# Reshaping a minibinder against a DUF4258 domain

An arginine on a loop of the target, a DUF4258 domain-containing protein, marks a site that also spans a basic helix and a partly hydrophobic sheet. The binder was an 87-residue miniprotein.

Target sequence: MAVLKKIHEFGKRNRIEFTHHARLRMYKRGISAEDIRECLLKGRIVESHPNDRPYPSYLLFLEDKYLYTVCAVAETKIYIITAYYP

Starting binder: MREIRLIDADFEGDRLVSLVLVEDGDLVEVRTEDISSSVRSGDVIELTARIGDRESRFRIDLRAHTLTVDDDTFPLSPAAAYSLLRR

Structure prediction before any mutation:
Amino acid sequence: MAVLKKIHEFGKRNRIEFTHHARLRMYKRGISAEDIRECLLKGRIVESHPNDRPYPSYLLFLEDKYLYTVCAVAETKIYIITAYYP
Amino acid sequence: MREIRLIDADFEGDRLVSLVLVEDGDLVEVRTEDISSSVRSGDVIELTARIGDRESRFRIDLRAHTLTVDDDTFPLSPAAAYSLLRR
């Protein structure tokens, strides 16, 4: 619960930072920042990688939009690494 | 033991132009200039690419959901595999 609650909180507070890689992929794939925020707010964790550095990372899936988001959860914000449709 | 996970890959047409990996917990981007060769045969992608000063051979099997790096085989996320099959 703590991790998913933290992800939801960062999504609600819009504490989201997009990496350069993520921005390029989102543009190419037609994924908006609001799509990502929705995935953080309503998606489920389908992979957990707590030992990733510098921060733990997670694969989220938003069923409503069929959207995957890869994120790293830092102390004060979430970094978006990439996102894609299946 | 080495642990490698494929996060994302990108194509220009049929050519693989970048990979994003986690290697032993660290995020690593393999860019086009680091890829010395790549070949796709149906559901299998084979490439040679440099990570830092080290060159490795990669085999991405989209049907079996595996990533092989040199002689070590790792699981490929079903989400990543399905995304790449659509390319």

All structures and outcomes here came from computer prediction, and none was tested experimentally. Each design was built on the best so far, the incumbent, and compared with it. Mutations always refer to the binder.

## 1. A9M+V22I+D26E

For A9M+V22I+D26E, the model expected binding to fall sharply. Binder D26 had formed a salt bridge with target R53, which the longer glutamate only grazed. M9 kept its backbone hydrogen bond to target R29, and I22 stayed marginal to target D52. Binder R86 also lost its bond to target P86. The broken bridge was one suspect among several.

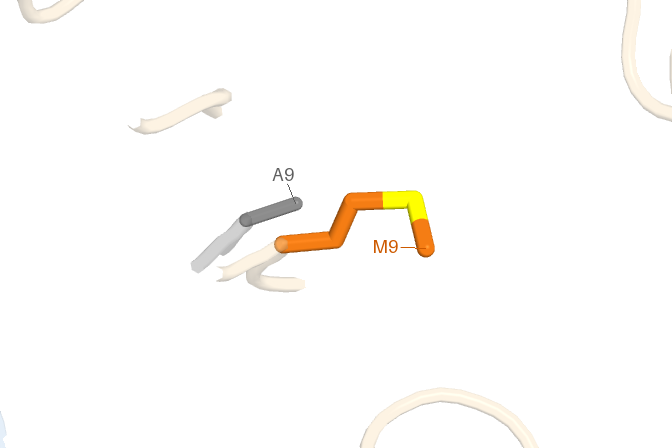
A9M, with no target residue near enough to draw; close-ups show old side chains gray, new ones orange and target residues blue. Dashes in these pictures mark polar contacts in a single prediction; only those that persist from model to model count as bonds in the text.

## 2. R5I+A9S+Y82A

Our model suggested that R5I+A9S+Y82A greatly hindered recognition of the target. It could not place this variant reliably, so the new contacts were unknown. Binder R5 had hydrogen-bonded to target H49 and S57 and paired with target D52, none of which an isoleucine side chain can do.

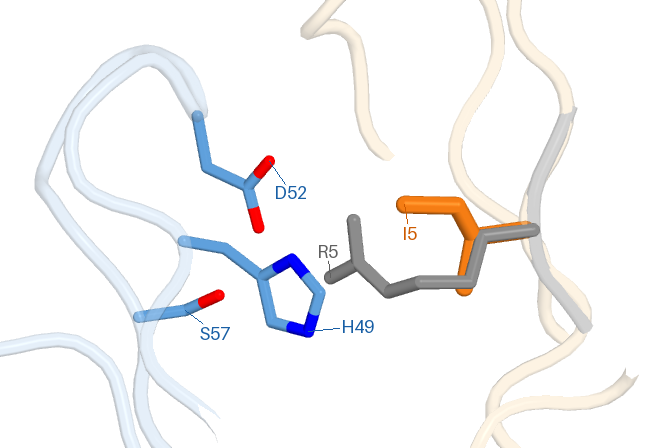
R5I, overlaid on the earlier pose, with target H49, D52 and S57.

## 3. D26L+E29D+R86L

In silico, the affinity of D26L+E29D+R86L declined relative to the incumbent. L26 lay against target R53 without the salt bridge, and L86 touched target P86 without arginine's hydrogen bond. D29 gained a bond to target H21, which apparently did not offset the losses.

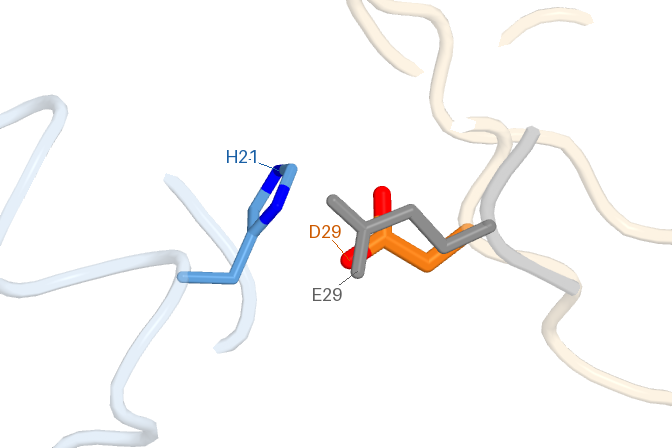
E29D beside target H21.

## 4. D10F

The predicted interface of D10F was likely better than the incumbent's. Aspartate had formed salt bridges with target R25 and K28. Phenylalanine gave these up but still lay against both residues and reached target L24. Arginine and lysine have long hydrocarbon stems, so a ring covering them plausibly outweighed exposed charge pairs. Nearby, binder D8 and S18 gained contacts with target H21, while D8 lost its bridge to target R29. D10F was carried forward.

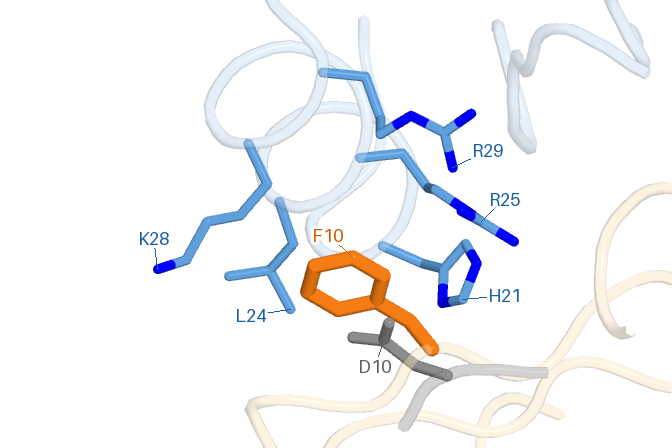
D10F with target H21, L24, R25, K28 and R29.

## 5. D8N+F10M+D24S

For D8N+F10M+D24S, predicted affinity declined steeply. Neutral N8 lost aspartate's salt bridge to target R25 and its hydrogen bond to target T82. M10 touched the same residues as the ring had, and S24 kept the backbone bond to target R53. Position 8 showed the clearest damage, though it was not tested alone.

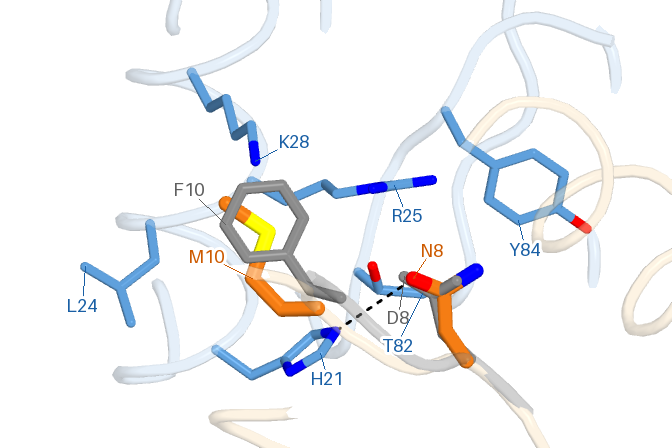
D8N and F10M with target H21, L24, R25, K28, T82 and Y84.

## 6. L27I

Put simply, L27I was predicted to make the binder stick more tightly. Isoleucine retained leucine's contact with target I81 and its backbone pairing with target R53, and now also nestled against target D52 and R53. Branching near the backbone suits a strand and may have fitted this loop more closely. L27I joined the incumbent.

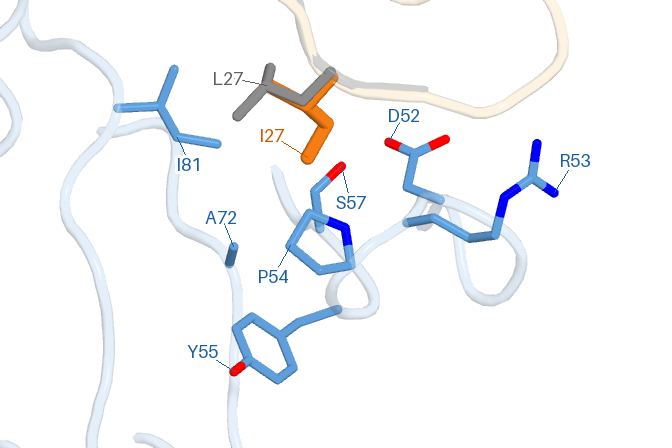
L27I among target D52, R53, P54, Y55, S57, A72 and I81.

## 7. D26N+R40V+Y82A

With D26N+R40V+Y82A, the model expected binding to rise. N26 replaced the salt bridge to target R53 with a hydrogen bond, so a charge there was evidently dispensable. Position 40 made no lasting target contact before or after, and A82 merely brushed target P86. The contacts did not explain the gain, and all three mutations were kept.

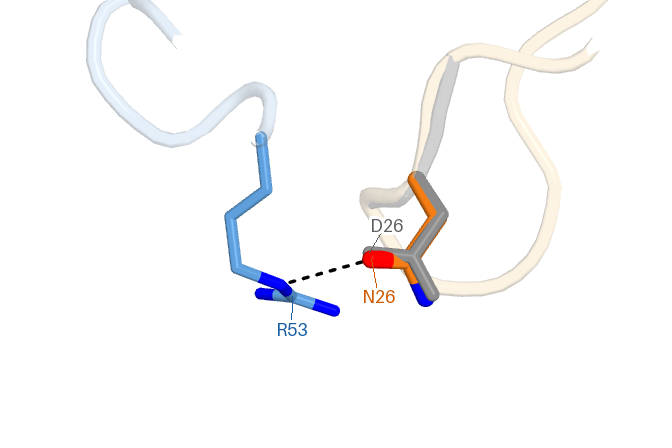
D26N beside target R53.

## 8. A9E+E29K+A79L

The model suggested that A9E+E29K+A79L severely weakened recognition. No dependable pose emerged. Binder E29 had hydrogen-bonded to target H20 and rested on H21, and lysine brought positive charge toward an already basic helix. The two alanines had made backbone bonds to target R25 and Y84, and larger residues may have crowded those approaches.

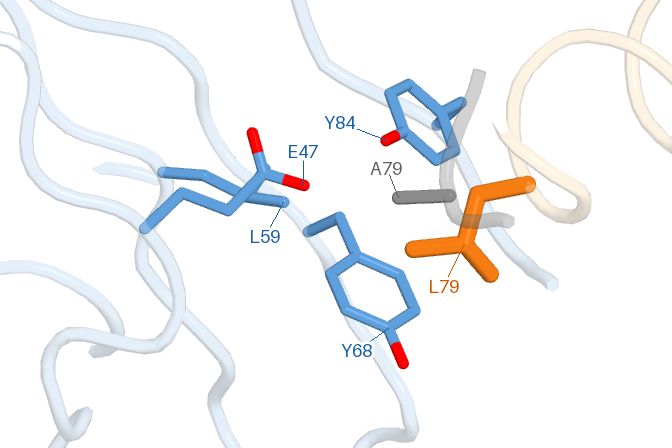
A79L with target E47, L59, Y68 and Y84.

## 9. D24N

In silico, D24N had about the same affinity as the incumbent and was not adopted. Both residues bonded to target R53 through the backbone, which probably explained why the side-chain charge mattered little.

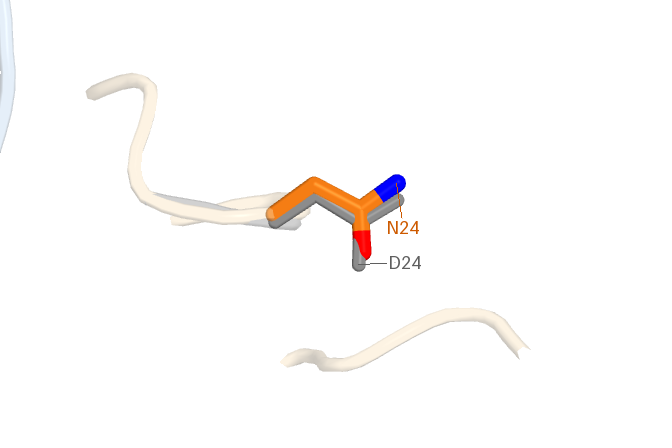
D24N, with no target residue close enough to show.

## 10. R87Q

The modelled interface of R87Q was likely on a par with the incumbent's. This terminal residue exchanged a backbone bond to target R29 for packing against target R25, while binder A9 lost its bond to R25. The incumbent stayed.

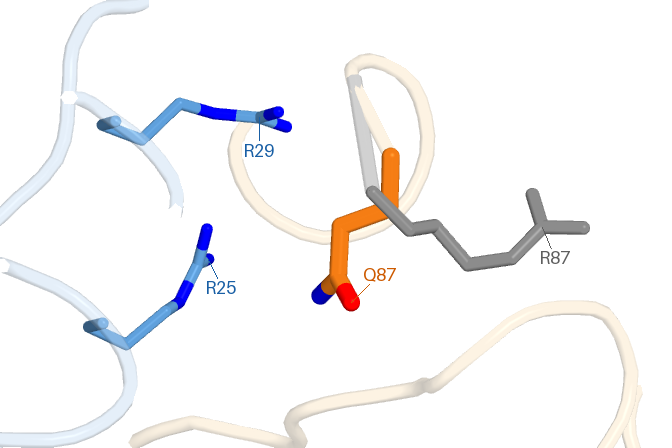
R87Q with target R25 and R29.

## 11. V22L+I27M+A79V

For V22L+I27M+A79V, computed affinity dropped a long way. M27 kept the backbone pairing but lost isoleucine's snug contact with target D52 and R53, consistent with a preference for early branching. L22 still touched target D52. V79 leaned on target Y68 and Y84 but lost the backbone bond to Y84.

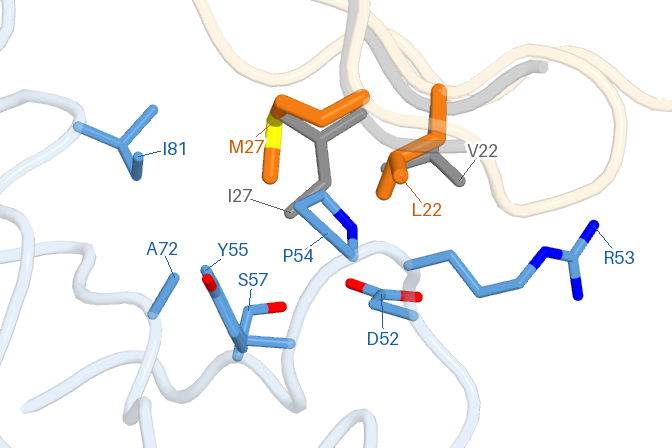
I27M and V22L with target D52, R53, P54, Y55, S57, A72 and I81.

## 12. D8T+L19F+A79F

In short, D8T+L19F+A79F was predicted to make the binder hold far less tightly. T8 still touched target T82 but lost aspartate's hydrogen bonds and its bridge to target R25. F19 made no lasting target contact. F79 spread across target V46, E47, L59 and Y68, showing that added contact need not rescue a design.

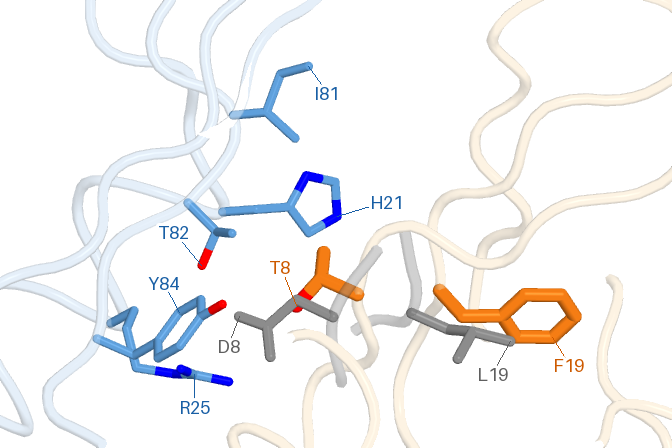
D8T and L19F with target H21, R25, I81, T82 and Y84.

## 13. R86S

For R86S, the model expected binding to hold. Serine preserved the backbone bond to target R29 and added a hydrogen bond to the backbone of target Y85. The long arginine side chain seemed unnecessary, but the incumbent stood.

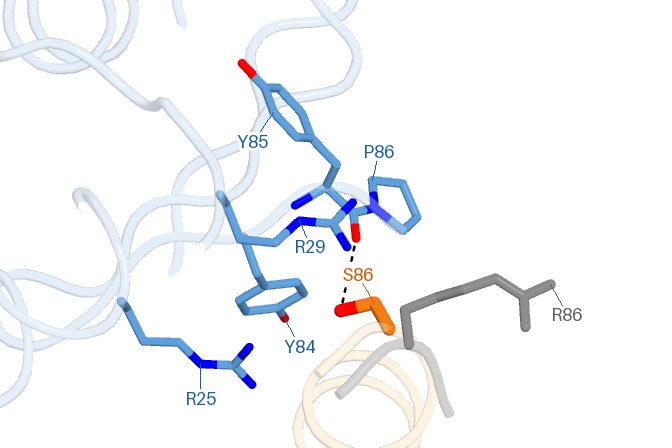
R86S with target R25, R29, Y84, Y85 and P86.

## 14. I7Y+F10N+D24L

Our model suggested that I7Y+F10N+D24L badly impaired recognition. N10 hydrogen-bonded to target R25 and K28 but no longer covered L24 or K28. Y7 stayed on target V70 and I81 and added bonds to D52 and S57, while L24 of the binder kept its backbone bond to target R53. The new polar contacts may have been poor compensation for the ring at position 10.

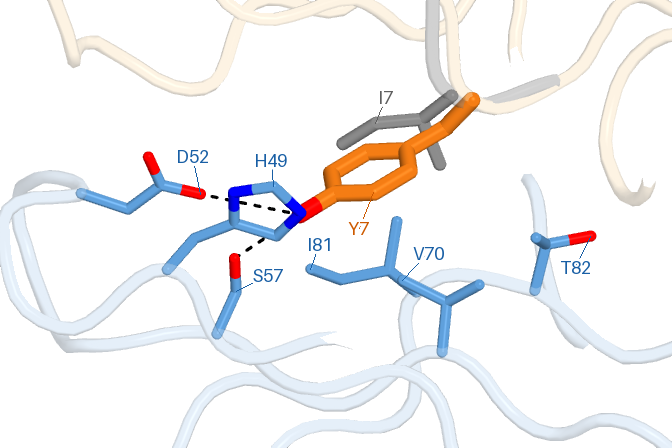
I7Y with target H49, D52, S57, V70, I81 and T82.

## 15. R5K+S18V+L19H

In silico, the affinity of R5K+S18V+L19H fell far below the incumbent's, and its placement was uncertain. Lysine retained the charge but lacked the flat, forked tip of arginine, which had engaged target H49 and D52. Valine removed the hydroxyl that S18 offered target H21, a residue binder L19 had only skimmed.

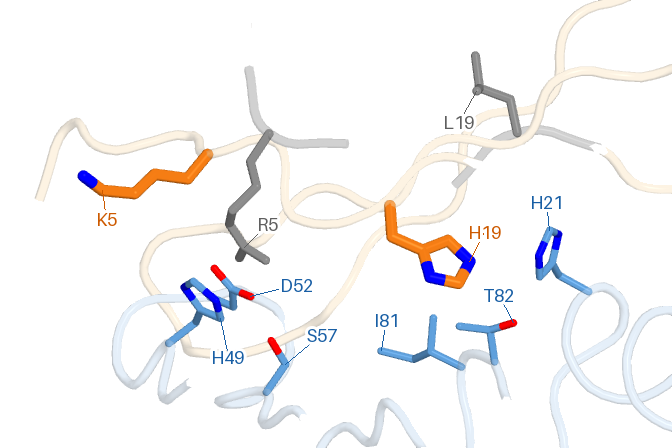
R5K and L19H, overlaid on the earlier pose, with target H21, H49, D52, S57, I81 and T82.

## 16. R5N

The predicted interface of R5N was likely much worse than the incumbent's. Short, neutral asparagine lost both target H49 and the salt bridge to target D52. Binder I7 also slipped off target I81, and binder E29 lost its bond to target H20. This single mutation suggested that R5 anchored the wider interface.

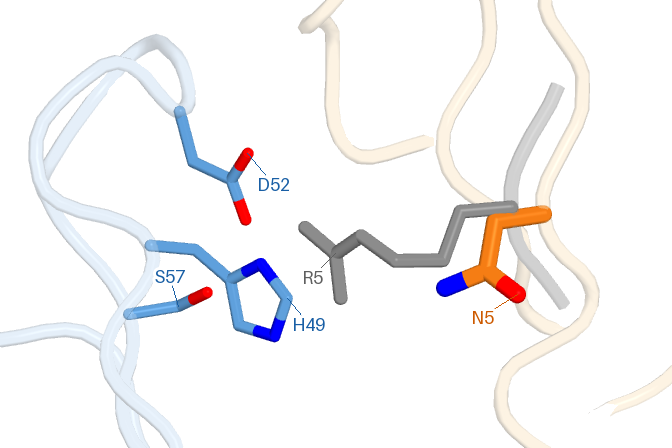
R5N with target H49, D52 and S57.

## 17. L47F+R86S+R87Q

For L47F+R86S+R87Q, predicted affinity improved. S86 kept the backbone bond to target R29, bonded to target R25 and rested on target P86. Q87 lost its backbone bond to R29 and only skirted the helix, and position 47 had no lasting target contact in either form. R86S and R87Q had each been neutral alone. Removing both charges near a basic surface may have helped, or F47 may have acted through the fold. All three were retained.

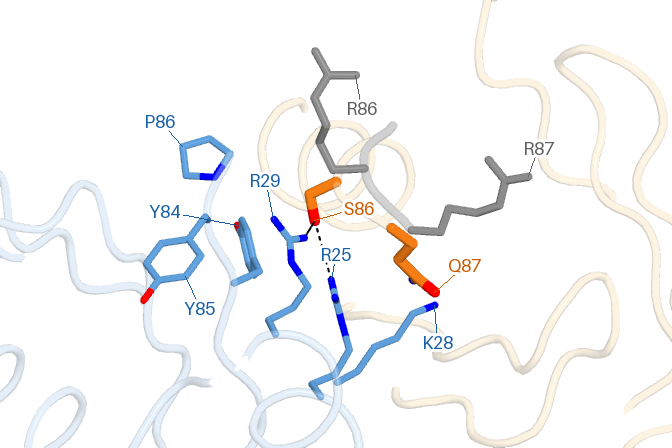
R86S and R87Q with target R25, K28, R29, Y84, Y85 and P86.

## The best design and what the target wants

Design 17 was the best overall, carrying D10F+D26N+L27I+R40V+L47F+Y82A+R86S+R87Q. It was predicted to bind far better than the starting binder, with a confidently modelled interface.

Final binder: MREIRLIDAFFEGDRLVSLVLVEDGNIVEVRTEDISSSVVSGDVIEFTARIGDRESRFRIDLRAHTLTVDDDTFPLSPAAAASLLSQ

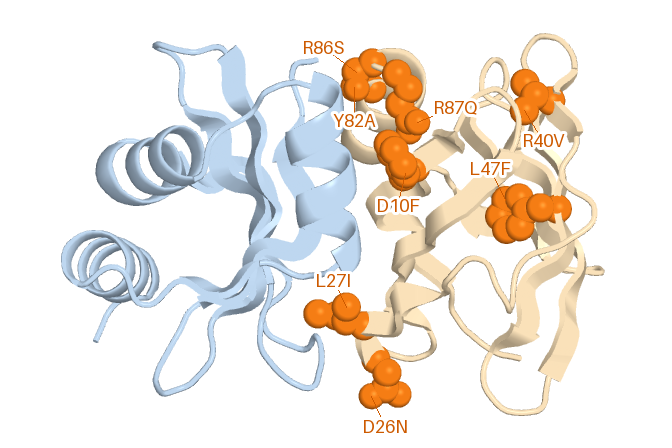
The final complex, with the target pale blue, the binder pale orange and side chains changed from the start as orange spheres.

Single mutations gave the firmest lessons. The predictions favored arginine at binder position 5 for target H49 and D52, phenylalanine at 10 across target L24, R25 and K28, and isoleucine at 27 against target D52, R53 and I81.

Less directly, they favored aspartate at 8 for target H21, R25 and T82, with binder S18 and E29 supplying hydrogen bonds to the helix's histidines. Hydrophobic residues at binder 7 and 20 covered target V70 and I81. Target R53 was held largely by the binder's backbone, and neutral asparagine sufficed at 26. Uncharged polar residues suited 86 and 87.

Above all, the predictions argued against replacing binder R5. Substituting D8 or F10, or enlarging A9 or A79, also accompanied large predicted losses, although only ever alongside other mutations.